A glutamate on a helix marks the site where the CDR1 and CDR2 loops of a nanobody meet its target, a DsrE/DsrF-like family protein from Haloglomus. All structures and effects described here come from computational prediction and scoring of the interface, with nothing measured.

Target sequence: MADVAIIIMAGLETEADHARLYNGLDAAVSLSESVTDNVRLVFDGAGVRWIPQLEDPDHEFHSLYREVADIAACEDCARNLGVADEVGEAEGVRILRTRDDYTSVISLVRDDYEVITY

Starting nanobody: QVQLVESGGGSVQAGGSLRLSCAASGYTSSINTMAWFRQAPGKGDERVAVIIVRSGRSNYADSVKGRFTISQDNAKNTVYLQMNSLKPEDTALYYCASWSREKKGPGKINWGQGTQVTVSS

Structure prediction before any mutation:
């Protein structure tokens, strides 16, 4: 049994960014149905900009995104990148205010998470 | 919050079948995933079946694959575990869990109290 953190850091600019987002979401969904593993999906850095996109019901990955329960987003990143209001309004996305104990890579490693970044 | 109540446990001879139910109440619209766990005497918890509520996608532990089936009735906010071809090693306390999307804190796991299943040879 593993605790896995999937961290989406990819931006929105390139085909590679979009592929990384999809692969990260797909991994998170596969882990959400795992009988042995738990998953935490974190939008960090430029990745926070995906939340307003994925919250659109017409986005091609909206349904996939909605299949993951434990989702969190960096508040400072959202503020710095101009999406704080959208991220704050997102249903079921936990806001990580300041350096609590949740999204820091050091915290995750210390807590024995397998950390995979996209 | 979400409350979970299991039912359907009991005693059965090996080779028999039982169907467990887990009824959810409270803020059930937030439930993303449900699962059945079991705890046998002297052993740790084992997650035996998982279902993603939105899609119906499901998965099973190797120990029960092909014998157990998880299903859902979303109109009743209930998941079921159909257990066929039961074996003495399936004897355990069975309990359900749910994961919900929540704005506050990490995604919370809600636990039921459990229902006992006893399989005699």
């Amino acid at each position: 049994m593993a605790d896995v953190a999937i961290i989406i850091m990819a931006g929105l600019e390139t085909e590679a960014d979009h592929a990384r987002l999809y692969n990260g979401l797909d991994a998170a969904v596969s882990l959400s149905e795992s009988v042995t593993d738990n998953v935490r999906l974190v939008f960090d850095g430029a990745g926070v900009r995906w939340i307003p996109q994925l919250e659109d019901p017409d986005h091609e990955f909206h349904s996939l995104y909605r299949e993951v329960a434990d989702i969190a987003a960096c508040e400072d990143c959202a503020r710095n990148l101009g999406v704080a209001d959208e991220v704050g309004e997102a249903e079921g996305v936990r806001i990580l205010r300041t350096r609590d104990d949740y999204t820091s890579v050091i915290s995750l490693v210390r807590d024995d998470y397998e950390v995979i970044t996209y | 919050q979400v409350q979970l109540v299991e039912s359907g446990g009991g005693s059965v001879q090996a080779g028999g079948s039982l169907r467990l139910s887990c009824a959810a109440s409270g803020y059930t619209s937030s439930i993303n995933t449900m699962a059945w766990f079991r705890q046998a005497p002297g052993k740790g918890d084992e997650r035996v079946a998982v279902i993603i509520v939105r899609s119906g996608r499901s998965n099973y532990a190797d120990s029960v694959k092909g014998r157990f089936t998880i299903s859902q009735d979303n109109a009743k906010n209930t998941v079921y575990l159909q257990m066929n071809s039961l074996k003495p090693e399936d004897t355990a306390l069975y309990y359900c869990a749910s994961w919900s999307r929540e704005k506050k804190g990490p995604g919370k796991i809600n636990w039921g109290q459990g229902t006992q299943v006893t399989v005699s040879s």

Numbering runs sequentially along each chain, without an antibody scheme, making that glutamate E67. All mutations are in the nanobody, and each mutant is compared with the parent sequence, the best design up to that point.

## Mutant 1

Problem: I52 in CDR2 rests against target S32, E33 and E67, while K103 in CDR3 hydrogen-bonds to the target backbone at G88 and A90. What do I52L and K103A do together?

Solution: Predicted affinity rises sharply, and both mutations are kept. L52 has the same partners, A103 only grazes target G92, and binder S55 gains a backbone hydrogen bond to target E67. Leucine may seat CDR2 better, but neither mutation is isolated.

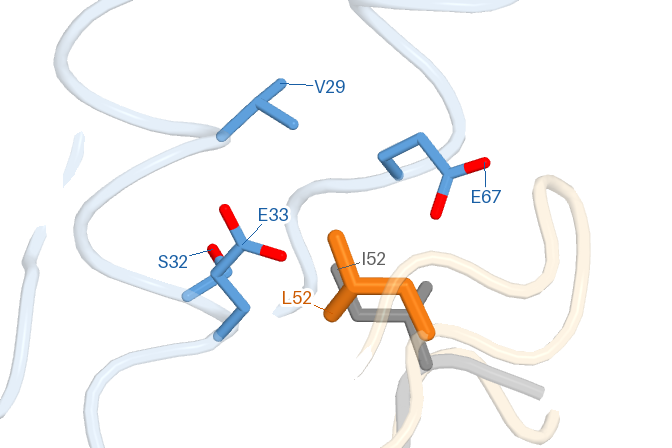
I52L, with the old side chain gray, the new one orange, and target V29, S32, E33 and E67 blue. Dashes in these pictures mark polar contacts in a single prediction; only those that persist from model to model count as bonds in the text.

## Mutant 2

Problem: N32 in CDR1 hydrogen-bonds to the backbone of target R66 and touches E67 and A69. P106 in CDR3 leans on target R94. How does N32H with P106W fare?

Solution: It ranks lower. H32 bonds to the target backbone from R66 to V68, and W106 meets target R40, D70, A72 and R94. However, binder R101 loses contacts with target Y65, I71 and G92, suggesting that the added bulk displaces it.

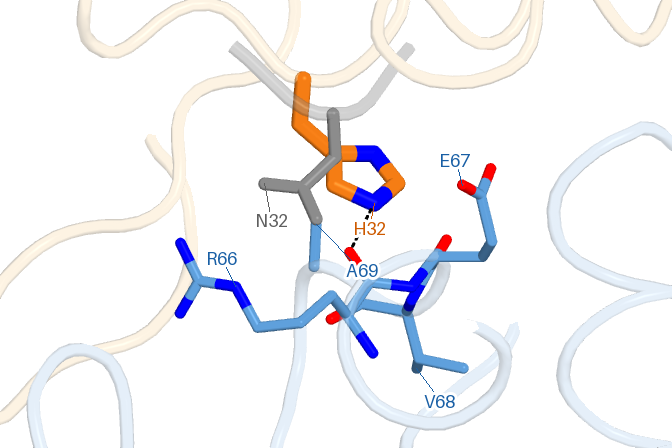
N32H beside target R66, E67, V68 and A69.

## Mutant 3

Problem: What happens when P106L alone replaces the proline lying against target R94?

Solution: Predicted affinity is about the same, so the parent sequence stays. Leucine retains R94 and reaches target D70, to no evident benefit.

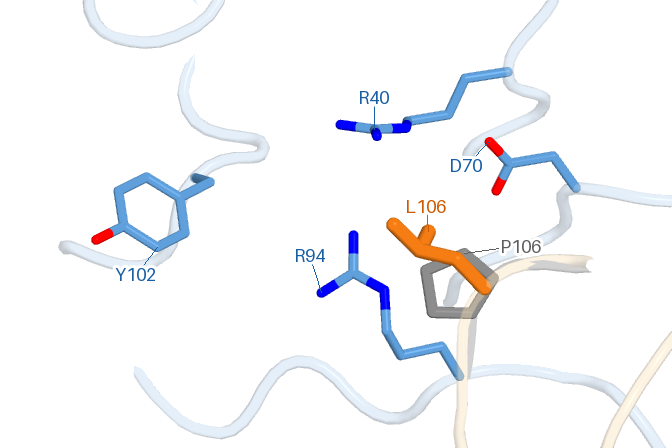
P106L with target R40, D70, R94 and Y102.

## Mutant 4

Problem: P106I puts a beta-branched residue at that same contact with target R94. What follows?

Solution: The ranking hardly moves. I106 only brushes target D70, so the R94 contact seems to contribute little.

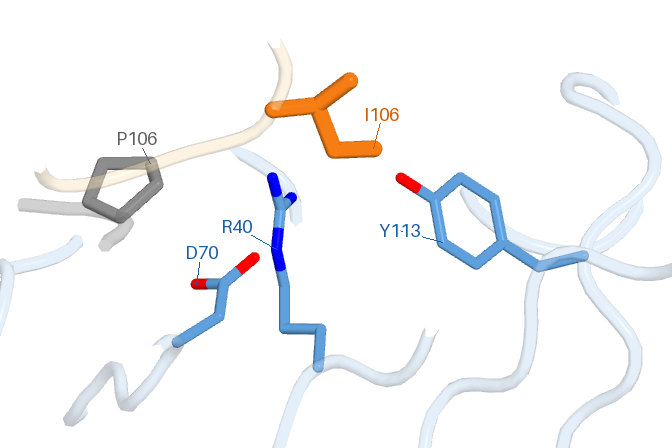
P106I, with the old binder overlaid on the new pose, near target R40, D70 and Y113.

## Mutant 5

Problem: K104 in CDR3 hydrogen-bonds to the backbone of target G88. What is the effect of K104R?

Solution: The two designs perform alike in silico. Arginine keeps the charge but only skims G88, implying that the bond is dispensable.

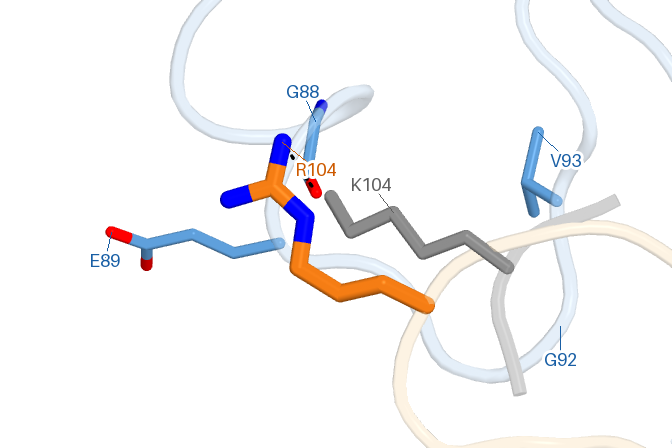
K104R near target G88, E89, G92 and V93.

## Mutant 6

Problem: L52 contacts target S32, E33 and E67, and G105 in CDR3 grazes target G92 and V93. How do L52I and G105P affect the interface?

Solution: The modelled interface deteriorates. I52 keeps those partners and P105 meets target R94, but binder S55 loses its backbone bond to E67. This mirrors the first mutant and suggests that leucine supports the bond, although a stiffening proline could also be responsible.

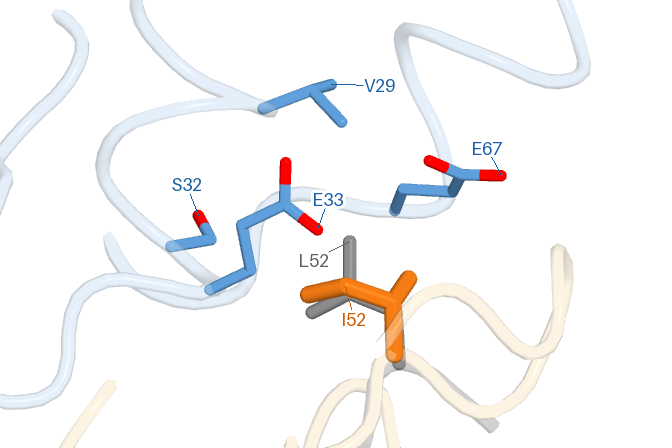
L52I among target V29, S32, E33 and E67.

## Mutant 7

Problem: R101 in CDR3 hydrogen-bonds to the target backbone at Y65, V68 and E91, and lies against Y65, R66, A69, I71 and G92. Nearby target R66 shares its positive charge. What does R101G do?

Solution: Predicted affinity falls. Glycine has only faint contact with A69 and G92, and binder R54 slips off R66. The arginine's bonds and packing probably outweigh any repulsion.

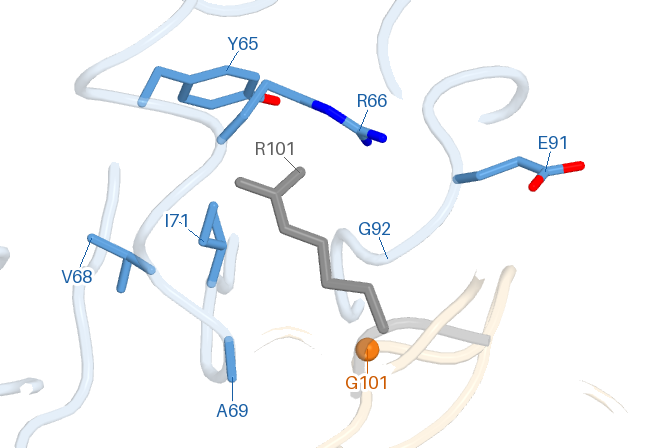
R101G with target Y65, R66, V68, A69, I71, E91 and G92.

## Mutant 8

Problem: In CDR2, S55 hydrogen-bonds to target E67 through both backbone and side chain, while S58 brushes target E33. Where does S55P with S58G rank?

Solution: It ranks far lower, and the nanobody can no longer be placed reliably on the target. Proline has neither an amide hydrogen nor a hydroxyl to offer E67, a plausible cause, though glycine may also loosen CDR2.

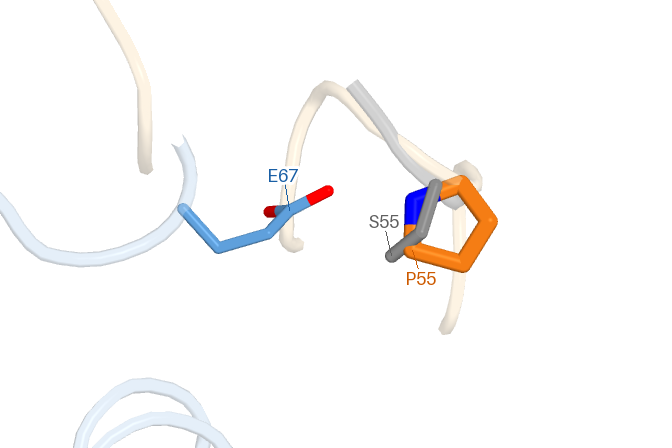
S55P, with the mutant overlaid on the earlier design's pose, beside target E67.

## Mutant 9

Problem: R54 in CDR2 lies along target E67 and the like-charged R66. How does R54K compare?

Solution: It underperforms in silico. Lysine scarcely reaches either residue, so it probably gives up the packing of arginine's flat guanidinium group while retaining the repulsion.

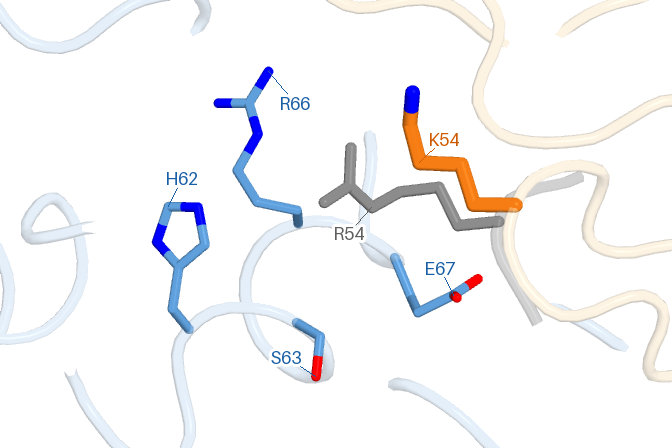
R54K near target H62, S63, R66 and E67.

## Mutant 10

Problem: P106A removes the ring that rests on target R94. What results?

Solution: Predicted affinity holds roughly steady. Alanine still touches R94, and proline's rigidity appears unnecessary here.

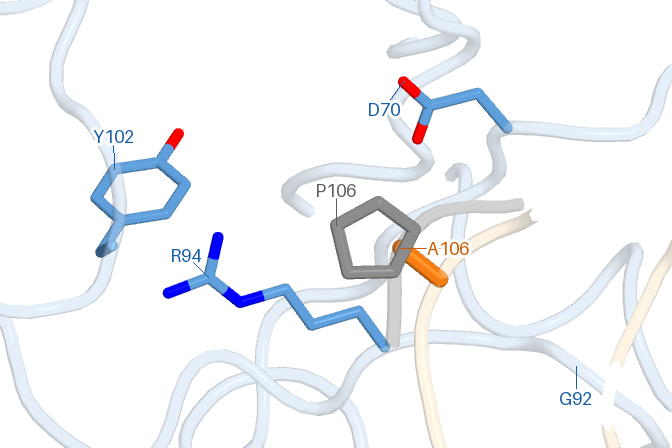
P106A with target D70, G92, R94 and Y102.

## Mutant 11

Problem: N32 bonds to the backbone of target R66 and touches E67 and A69. What comes of the nonpolar substitution N32I?

Solution: The modelled interface improves, and N32I joins the parent sequence. Isoleucine gives up the hydrogen bond and nestles against target E67, V68 and A69. Nonpolar packing may be worth more here than a bond that must compete with water.

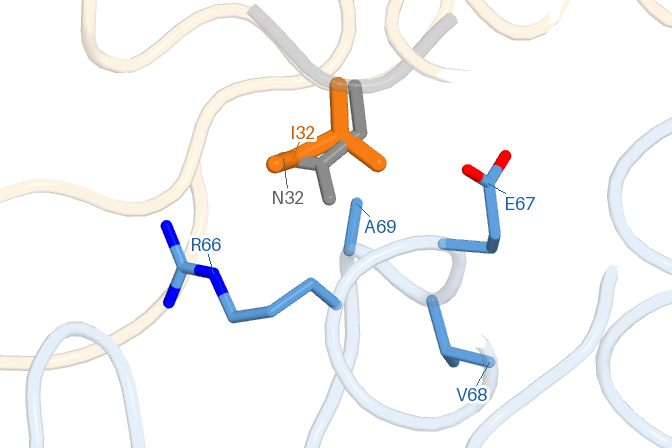
N32I beside target R66, E67, V68 and A69.

## Mutant 12

Problem: S55 hydrogen-bonds to target E67, and G107 in CDR3 skims target A69. What do S55N and G107R do?

Solution: Predicted affinity is much lower, and no dependable arrangement of the complex emerges. Asparagine may fit E67 poorly, or arginine may crowd the surface near A69. The pair leaves the cause unresolved.

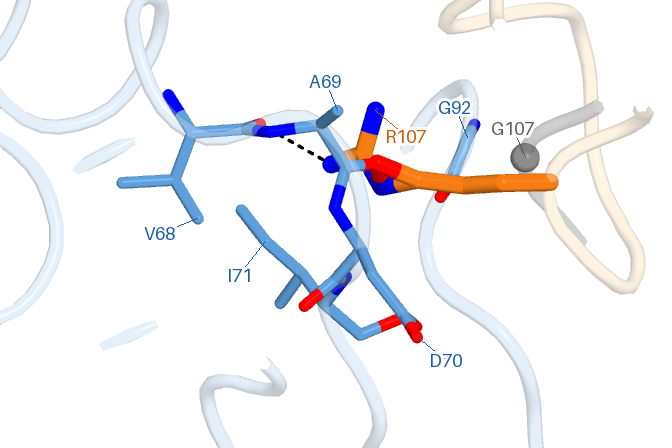
G107R with target V68, A69, D70, I71 and G92.

## Mutant 13

Problem: K108 in CDR3 makes no consistent contact with the target. How does K108L perform?

Solution: It outperforms the parent sequence in silico and is carried forward. Leucine also lacks a consistent partner, and binder R101 loses its bond to the backbone of target E91. The contacts do not explain the gain.

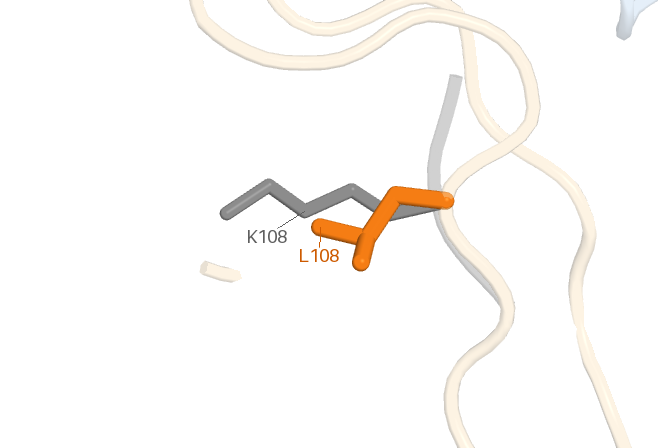
K108L, with no target residue close enough to draw.

## Mutant 14

Problem: Y27 in CDR1 hydrogen-bonds to target E91. What follows from Y27M?

Solution: The mutant ranks about level and is not adopted. Methionine has no lasting target contact, suggesting that the tyrosine's bond adds little.

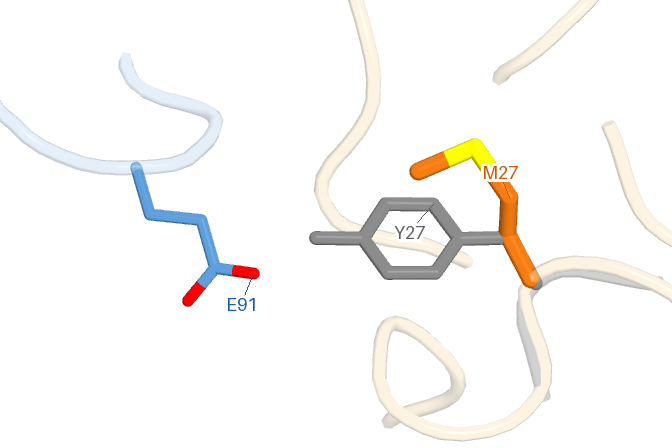
Y27M near target E91.

## Mutant 15

Problem: P106 still rests on target R94. How does P106I fare now that the parent sequence carries I32 and L108?

Solution: Predicted affinity is again essentially unchanged, and proline stays. I106 loses steady contact, while binder E102 forms a salt bridge with R94. Binder R54 and L108 also gain contacts with target E67 and A69, respectively, perhaps in compensation.

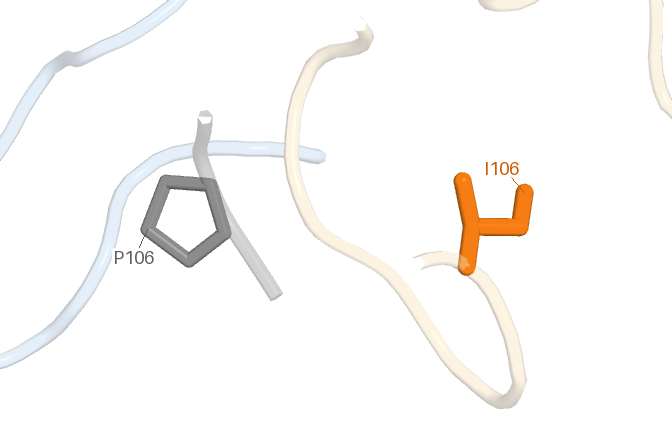
P106I, with the old binder overlaid on the new pose and no target residue near enough to draw.

## Mutant 16

Problem: S58 and G107 lightly touch target E33 and A69, respectively. What is the outcome of S58D with G107H?

Solution: The modelled interface is about as good as before, and neither mutation is kept. D58 only grazes E33, which may limit repulsion. H107 finds no steady partner, while binder L108 settles against target A69 and D70.

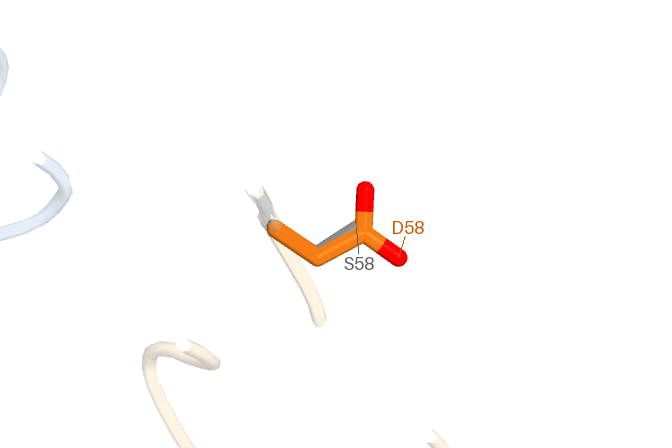
S58D, with no target residue within drawing distance.

## Mutant 17

Problem: S58Y puts an aromatic ring where serine brushes target E33. How does it rank?

Solution: It roughly ties with the parent sequence, which is retained. Tyrosine still hardly reaches E33, suggesting a peripheral position. Binder R57 gains contact with target V29, and binder L108 with target A69 and D70, without clear benefit.

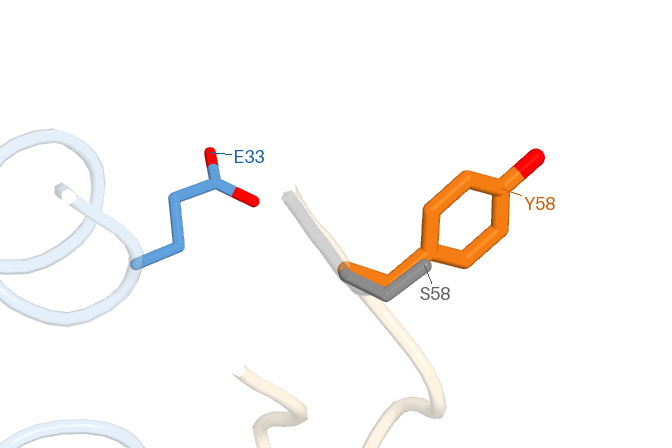
S58Y beside target E33.

## What the target wants

The best design is mutant 13, which carries N32I, I52L, K103A and K108L. Its predicted affinity is far higher than that of the starting nanobody, and its interface is modelled with confidence.

Final nanobody: QVQLVESGGGSVQAGGSLRLSCAASGYTSSIITMAWFRQAPGKGDERVAVILVRSGRSNYADSVKGRFTISQDNAKNTVYLQMNSLKPEDTALYYCASWSREAKGPGLINWGQGTQVTVSS

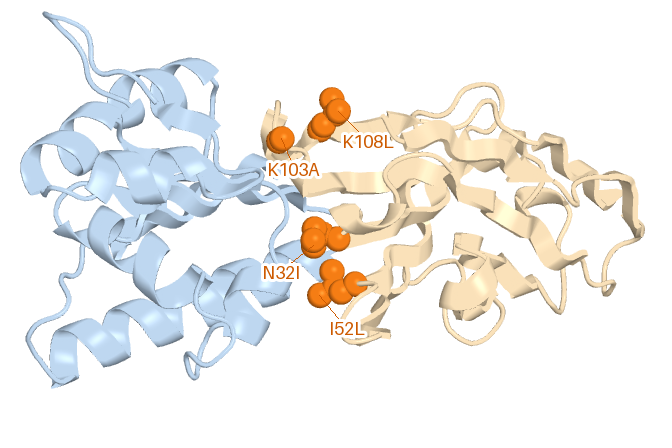
The whole final complex, with the target pale blue, the binder pale orange and side chains that differ from the start as orange spheres.

The predictions favor a binder that grips the target from Y65 to A69. They prefer nonpolar isoleucine at binder position 32, arginine at 54 to lie along target R66, and arginine at 101 to bond with the target backbone and, in the final design, form a salt bridge with target E55. Around target E67 they favor leucine at 52 and a small hydrogen-bond donor, serine, at 55, although this evidence comes from paired mutations, as does that for alanine at 103. Leucine is preferred to lysine at 108 for unclear reasons.

Binder R47, V50, R57 and N59 cover the neighboring patch around target E33 and V35, but their importance is untested. Positions 27, 58, 104 and 106 tolerate the single mutations tried, without gain.

The predictions argue against shortening binder R54 or R101, and against the pairs that replace S55, add bulk at both 32 and 106, or combine L52I with G105P. Extra contacts alone do not ensure higher predicted affinity, and preserving the fit around target E67 appears to matter more.